# Side-chain replacements in an antibody Fv against cystatin B

Target, gastropod cystatin B: MCGGATEVKSATEEVQKLCNEVREALQTQAGRTFGAYKAISFRSQVVAGTNYFVKVQVDENDEHFHLRIFAPLPYTNSPPSLAGYQTGHTAASDLDYFDAK

Starting Fv, numbered sequentially along each chain: VH: EVQLVQSGAEVKKPGESLKISCKGSGYTFEKAYVGWVRQMPGKGLEWMGMIDFKFGNTYYSEKFKVQVTISADKSISTAYLQWSSLKASDTAMYYCARDQSSGNTYEEYWGQGTLVTVSS VL: DIVMTQTPLSLSVTPGQPASISCRSSQSLVNLAGETLLHWYLQKPGQSPQLLIYEVSNRYSGVPDRFSGSGSGTDFTLKISRVEAEDVGVYYCMQMHQLPATFGQGTKVEIK

The predicted pose of the binder on its target:
Amino acid sequence: MCGGATEVKSATEEVQKLCNEVREALQTQAGRTFGAYKAISFRSQVVAGTNYFVKVQVDENDEHFHLRIFAPLPYTNSPPSLAGYQTGHTAASDLDYFDAK
Amino acid sequence: EVQLVQSGAEVKKPGESLKISCKGSGYTFEKAYVGWVRQMPGKGLEWMGMIDFKFGNTYYSEKFKVQVTISADKSISTAYLQWSSLKASDTAMYYCARDQSSGNTYEEYWGQGTLVTVSS
Amino acid sequence: DIVMTQTPLSLSVTPGQPASISCRSSQSLVNLAGETLLHWYLQKPGQSPQLLIYEVSNRYSGVPDRFSGSGSGTDFTLKISRVEAEDVGVYYCMQMHQLPATFGQGTKVEIK
């Protein structure tokens, strides 16, 4: 487990909504459109705001992305944003902290 | 087996510098943060700040941001809390704390504390 | 900063009787993922603080089941179903919902 992040938890409706907010940005940056887009599990990390690391299933063939989503402090009036992502994961991949790139 | 061992008690005069340490053992240092907590004599707990060893980023309570420096040396699993110029109001017990297994949402392990006394 | 307010600040309990400590936050501690990052610590006399309850209601490993936590949003409660002599100390709630983390003022529990 990387430092500063919570234990892995099953994704909730709230986590799916968070992922939905960054879906368009992710598809643009990854250069593809997803047929499936289901949040599977997540971790959170408190910084000046909150980082969410989310495992998202993006097709029926066990292809998963790991997303890093930054949610600024509520009073900033700034929406969550996609800070980075990793491709080439599966349901079985460990969901660990990764740098925003 | 997880231990946080802090440096010994300090008696200092106002204006002197000080660097106290928190050495961890029995865990993987690079996968955790270390936070610092102040407890003034007879008072409650105050969160001062923390360091995230994965990134090396530091985060401070605004109250302490200009008063102390938090740093780390990963090669010896040690975090530091440092003052450039102590004041009598810095007299307190200082704890380091960390989470090993589940992240930075709570303090799972605590050092024994370092008593800092600043008086003329 | 999120202000954490504990009541009472001091509590004197007959052994074997229940105790209840309230903690209120100045704003909701629920994040966008639905987690509530509110924790409880005990500092026994002369000791470092120790974790009792994390994320509102989860007992930390080795904590007796006479300790329980509950609450939501901004109102949280720690209960001790039957106070024992070893439970003496100062109890703190703490939020890690947003930095800086903040503690309540503490509730001193004594045996009478």

All structures and outcomes described here were predicted by computation, and none was measured.

## Light L99P

Light L99, in CDR-L3, rested against target V46 and V47 and was replaced with proline. Predicted affinity was far lower, and the variant could not be placed reliably on the target. Proline probably lacked leucine's reach toward the valines, and it may also have distorted the loop.

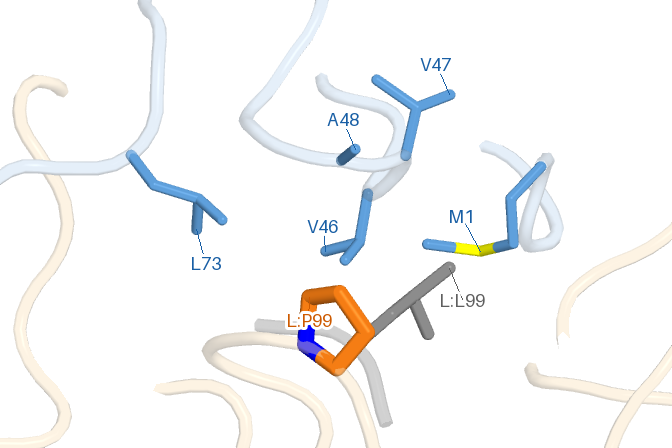
Light L99P near target V46, V47 and A48, with the old side chain gray, the new one orange and target residues blue. Dashes in these pictures mark polar contacts in a single prediction; the text counts only contacts that most of the models share.

## Light A33F

In CDR-L1, light A33 lay against target F42 and Y52 while its backbone hydrogen-bonded to target T12. Phenylalanine here was predicted to diminish binding sharply. No dependable complex emerged, which suggested that a site suited to a methyl group had no room for a ring.

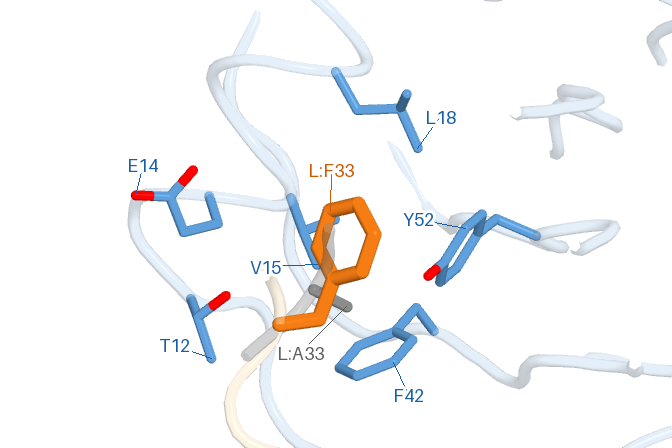
Light A33F with target T12, V15, F42 and Y52.

## Light L99F

Phenylalanine took the place of light L99, the leucine touching target V46 and V47. This variant came out behind the parent sequence in the prediction. The ring met target V47 and A48, and heavy G103 and N104 gained backbone hydrogen bonds with target E7 and A5, respectively. These gains evidently did not compensate, perhaps because branched leucine fitted the valines better than a flat ring.

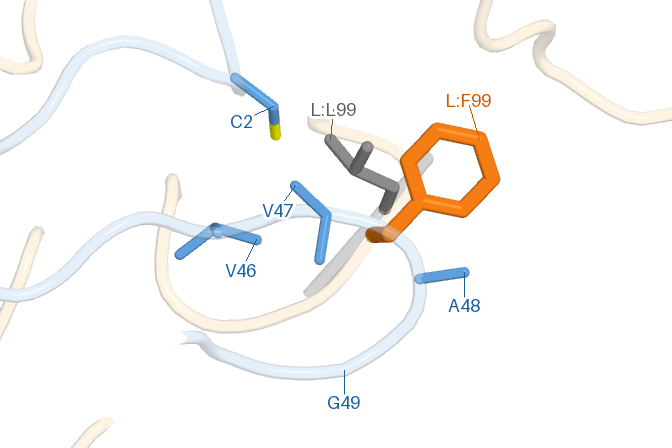
Light L99F beside target V46, V47 and A48.

## Light N31V

Light N31, a CDR-L1 residue lying against target Y52, was changed to valine. The predicted effect was strongly negative, and the binding orientation became uncertain. A polar amide may have suited the tyrosine's surroundings better than a nonpolar side chain branching close to the backbone.

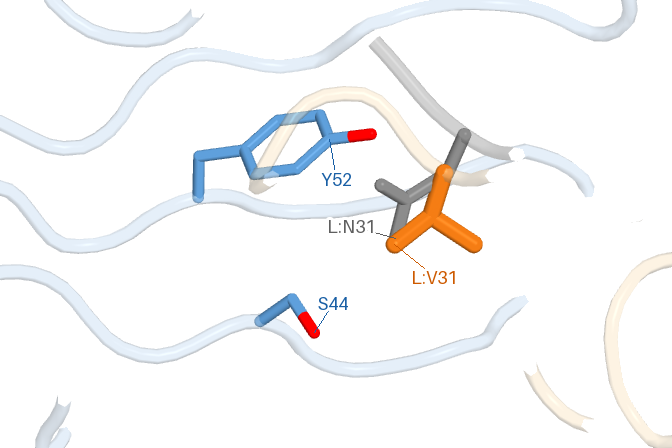
Light N31V laid onto the parent's pose, with target S44 and Y52.

## Light A33Y

Tyrosine replaced light A33, which contacted target T12, F42 and Y52. The variant fell far behind in the prediction and gave no trustworthy pose. With or without a hydroxyl, an aromatic ring appeared too bulky for this position.

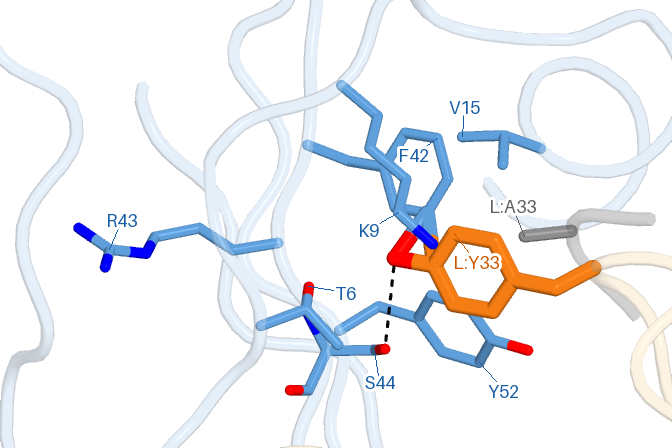
Light A33Y with target K9, F42, S44 and Y52.

## Heavy K54V

Heavy K54, in CDR-H2, only grazed target Y97. Replacing it with valine was predicted to diminish binding greatly, and no reliable complex was obtained. So faint a contact did not explain the result, although the lysine's charge might have complemented the acidic target residues D96 and D99 on either side of Y97.

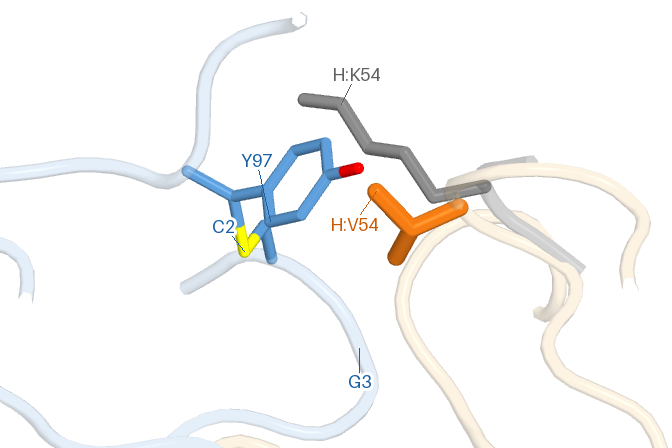
Heavy K54V laid onto the parent's pose, with target C2, G3 and Y97.

## Heavy K54W

The same lysine at the edge of target Y97 was exchanged for tryptophan. Predicted affinity was lower than that of the parent sequence. The indole made fuller contact with target Y97, but the added packing apparently could not substitute for lysine's charge or flexibility.

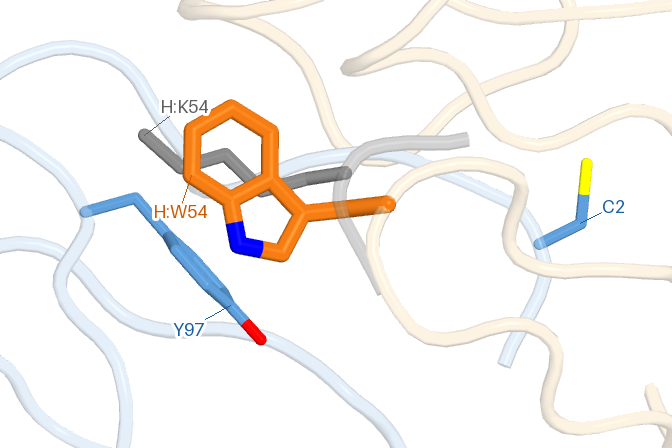
Heavy K54W beside target C2 and Y97.

## Heavy D52N

Heavy D52, a CDR-H2 residue with no persistent target contact, became asparagine. The predicted effect was negative. The new amide brushed target Q45, which offered little explanation. The carboxylate may have helped to organize the binder's own loop.

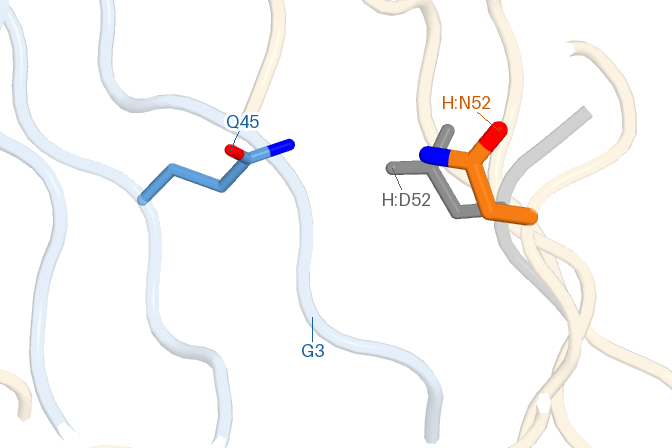
Heavy D52N with target G3 and Q45.

## Heavy K54Y and light E55Q

This variant put tyrosine at heavy K54, which grazed target Y97, and glutamine at light E55 in CDR-L2, which formed a salt bridge with target K9. Predicted affinity was much lower, and the pose was left in doubt. Glutamine cannot form a salt bridge, but the other replacements of heavy K54 had been unfavorable alone, so the loss could not be assigned to either change.

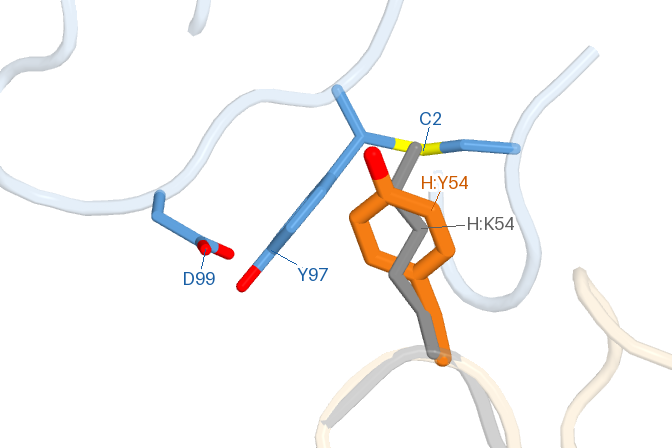
Heavy K54Y laid onto the parent's pose, with target C2, Y97 and D99.

## Heavy N104L

Leucine was placed at heavy N104, a CDR-H3 position without a lasting hold on the target. The variant came out behind in the prediction. Leucine found no stable partner either, and the binder shifted on the target, possibly because a nonpolar residue altered how the loop settled.

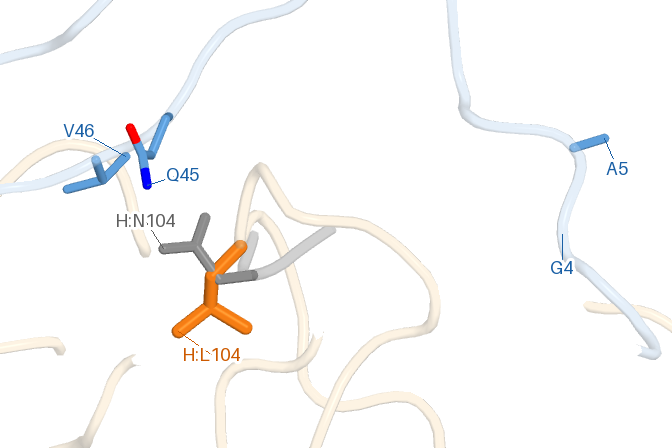
Heavy N104L with target G4, A5, Q45 and V46.

## Heavy S102T

Heavy S102, also in CDR-H3 and also without a consistent target contact, was changed to threonine. The replacement was predicted to boost binding, and this variant became the parent sequence. Threonine lightly touched target R43, while neighboring heavy S101 gained a hydrogen bond to the backbone of target E7. The added methyl group may have acted mainly by steadying the loop.

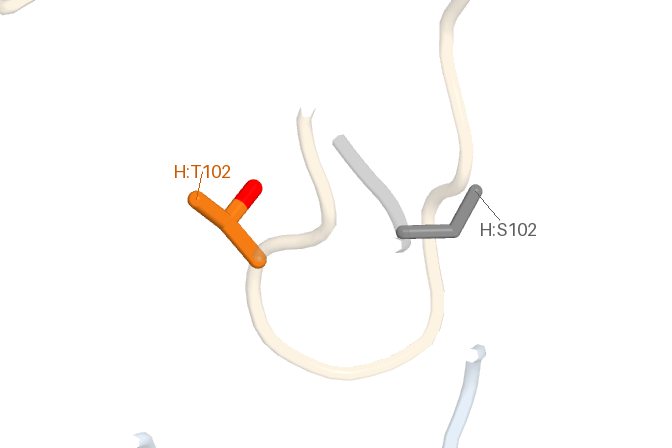
Heavy S102T, with the earlier binder laid onto the variant's pose and no target residue near enough to draw.

## Heavy D99F

In CDR-H3, heavy D99 lay against target C2 and hydrogen-bonded to the backbone of target G4. With phenylalanine in its place, predicted affinity dropped far below that of the parent sequence. No credible pose was found. The ring could not accept the hydrogen bond and probably crowded the target's N-terminal segment.

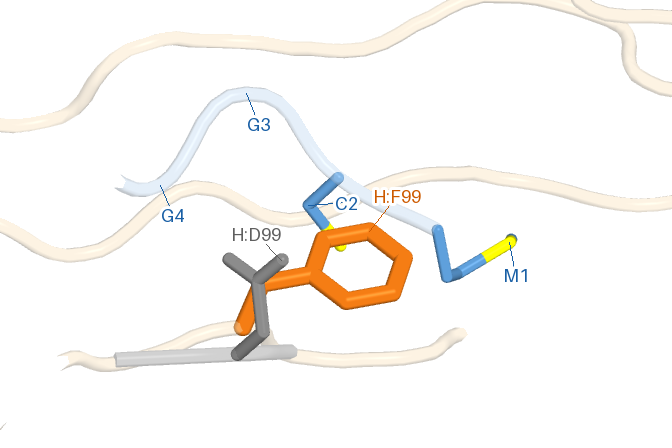
Heavy D99F laid onto the parent's pose, with target M1, C2, G3 and G4.

## Heavy V34L

Heavy V34, in CDR-H1, had no regular contact with the target and was lengthened to leucine. Predicted affinity was essentially unchanged, and the parent sequence was retained. Leucine just reached target C2. Heavy Y106 gained a hydrogen bond to the backbone of target M1 while heavy A97 lost its packing there, changes that may have offset each other.

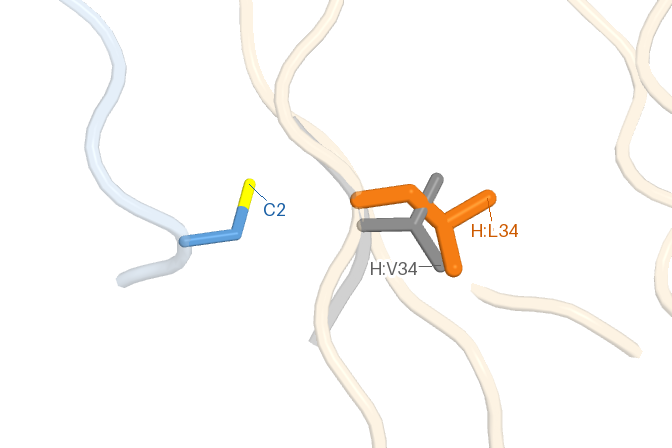
Heavy V34L beside target C2.

## Heavy D99S

Serine replaced heavy D99, the aspartate engaging target C2 and G4. The predicted effect was large and negative. Serine scarcely reached target G4, the binder moved, heavy W47 and A97 came away from target M1, and heavy S101 lost its bond to target E7. Since a small polar residue and a large nonpolar one both fared badly, the position seemed to depend on the carboxylate's reach and charge.

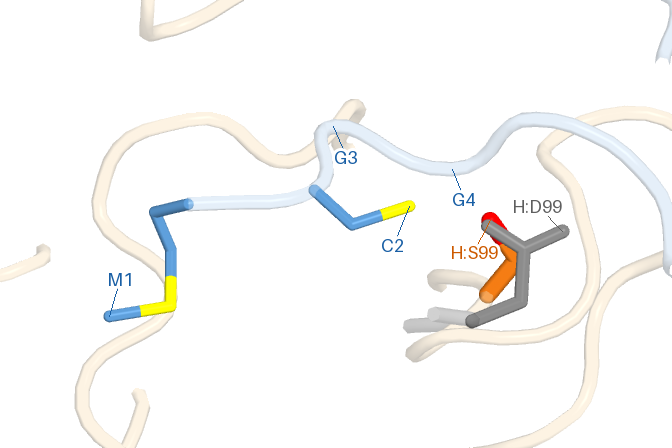
Heavy D99S with target M1, C2, G3 and G4.

## Heavy Y59D and heavy S101N

Aspartate replaced heavy Y59, which rested on target V47 from CDR-H2, and asparagine replaced heavy S101 in CDR-H3. The serine had hydrogen-bonded to the backbone of target A5 and E7 and, through its own backbone, to target R43. Together the replacements were predicted to diminish binding.

Neither new residue kept a steady contact. The binder shifted and lost packing on target M1 and C2, although heavy G103 and N104 formed new backbone bonds along target A5 to E7. Loss of the aromatic ring, loss of the serine's bonds, or both could have been responsible.

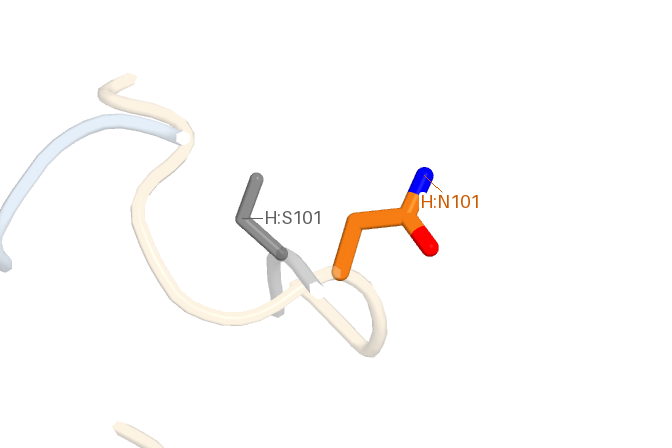
Heavy S101N, with the earlier binder laid onto the variant's pose and no target residue within drawing range.

## Heavy G103E

Heavy G103, whose backbone hydrogen-bonded to target R43 from CDR-H3, was changed to glutamate. The variant came out ahead in the prediction, and the replacement joined heavy S102T in the parent sequence.

The glutamate paired backbone to backbone with target V8, lay against target V8 and D94, and hydrogen-bonded to the backbone of target L95. These contacts apparently outweighed the nearby like charge of target D94, the lost packing of heavy W47 and A97 on target M1, and the lost bond from heavy S101 to target E7.

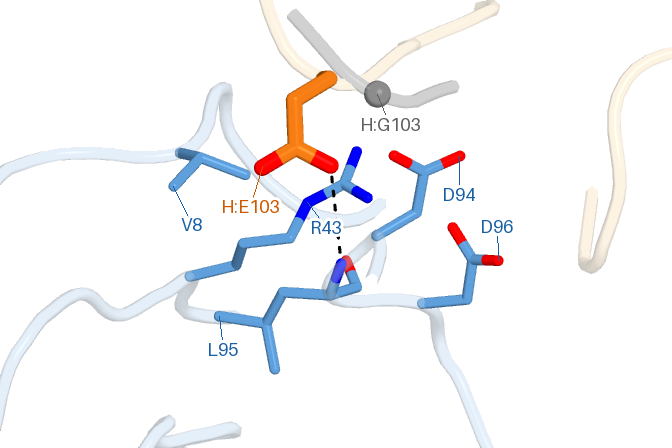
Heavy G103E with target V8, R43, D94, L95 and D96.

## Heavy N104D and light L37F

Heavy N104, now skimming target E7, became aspartate, while light L37, in marginal contact with target T6 and V46 from CDR-L1, became phenylalanine. Predicted affinity was higher, and both replacements were kept.

The aspartate still only skimmed target E7, whereas the ring settled against target M1, T6 and V46. Light N31 gained a hydrogen bond to target Y52, light L32 lost its packing on that tyrosine, and light E55 came near the like charge of target E7. Better filling of space by the ring was a plausible cause, but neither replacement was examined alone.

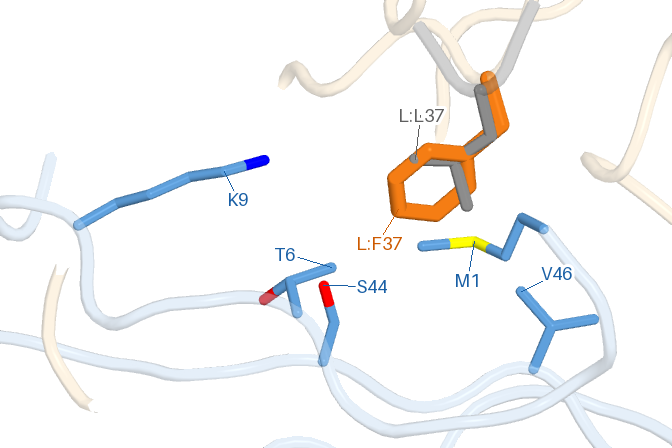
Light L37F with target M1, T6, K9, S44 and V46.

## Heavy S102T, G103E and N104D with light L37F

The best design carried these four replacements. Its predicted affinity was far higher than that of the starting Fv, and its interface was modelled with confidence.

Its sequence was: VH: EVQLVQSGAEVKKPGESLKISCKGSGYTFEKAYVGWVRQMPGKGLEWMGMIDFKFGNTYYSEKFKVQVTISADKSISTAYLQWSSLKASDTAMYYCARDQSTEDTYEEYWGQGTLVTVSS VL: DIVMTQTPLSLSVTPGQPASISCRSSQSLVNLAGETFLHWYLQKPGQSPQLLIYEVSNRYSGVPDRFSGSGSGTDFTLKISRVEAEDVGVYYCMQMHQLPATFGQGTKVEIK

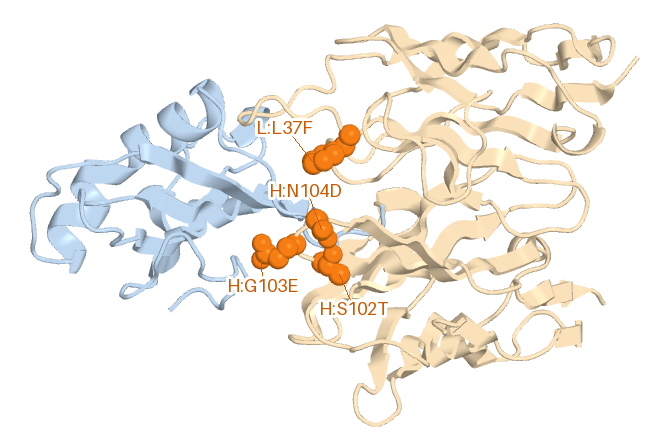
The whole complex, with the target pale blue, the binder pale orange and the side chains that differ from the start as orange spheres.

The predictions favored a binder that enclosed the target's N-terminal segment, offering polar groups to its backbone and nonpolar surfaces to its side chains. Aspartate at heavy 99 bonded to the backbone of target C2 and G4, and serine at heavy 101 to that of target A5. Heavy Y106, heavy E108 and light Y41 bonded to the backbone of target M1, while light F37 and M96 packed against that residue. Further along CDR-H3, threonine was preferred at heavy 102, and glutamate at heavy 103 extended the interface to target V8 and L95.

Elsewhere, the modelled interface called for close fits: leucine at light 99 against target V46 and V47, a small residue at light 33 against target F42 and Y52, and an amide at light 31 beside target Y52. Tyrosine at heavy 59 covered target V47 and A48, and glutamates at light 35 and 55 formed salt bridges with target K9, although none of these three was varied alone.

The predictions argued against aromatic rings at light 33, proline or phenylalanine at light 99, valine at light 31 and leucine at heavy 104. They also favored keeping the charges at heavy 52, 54 and 99, even though the first two made little or no direct contact with the target.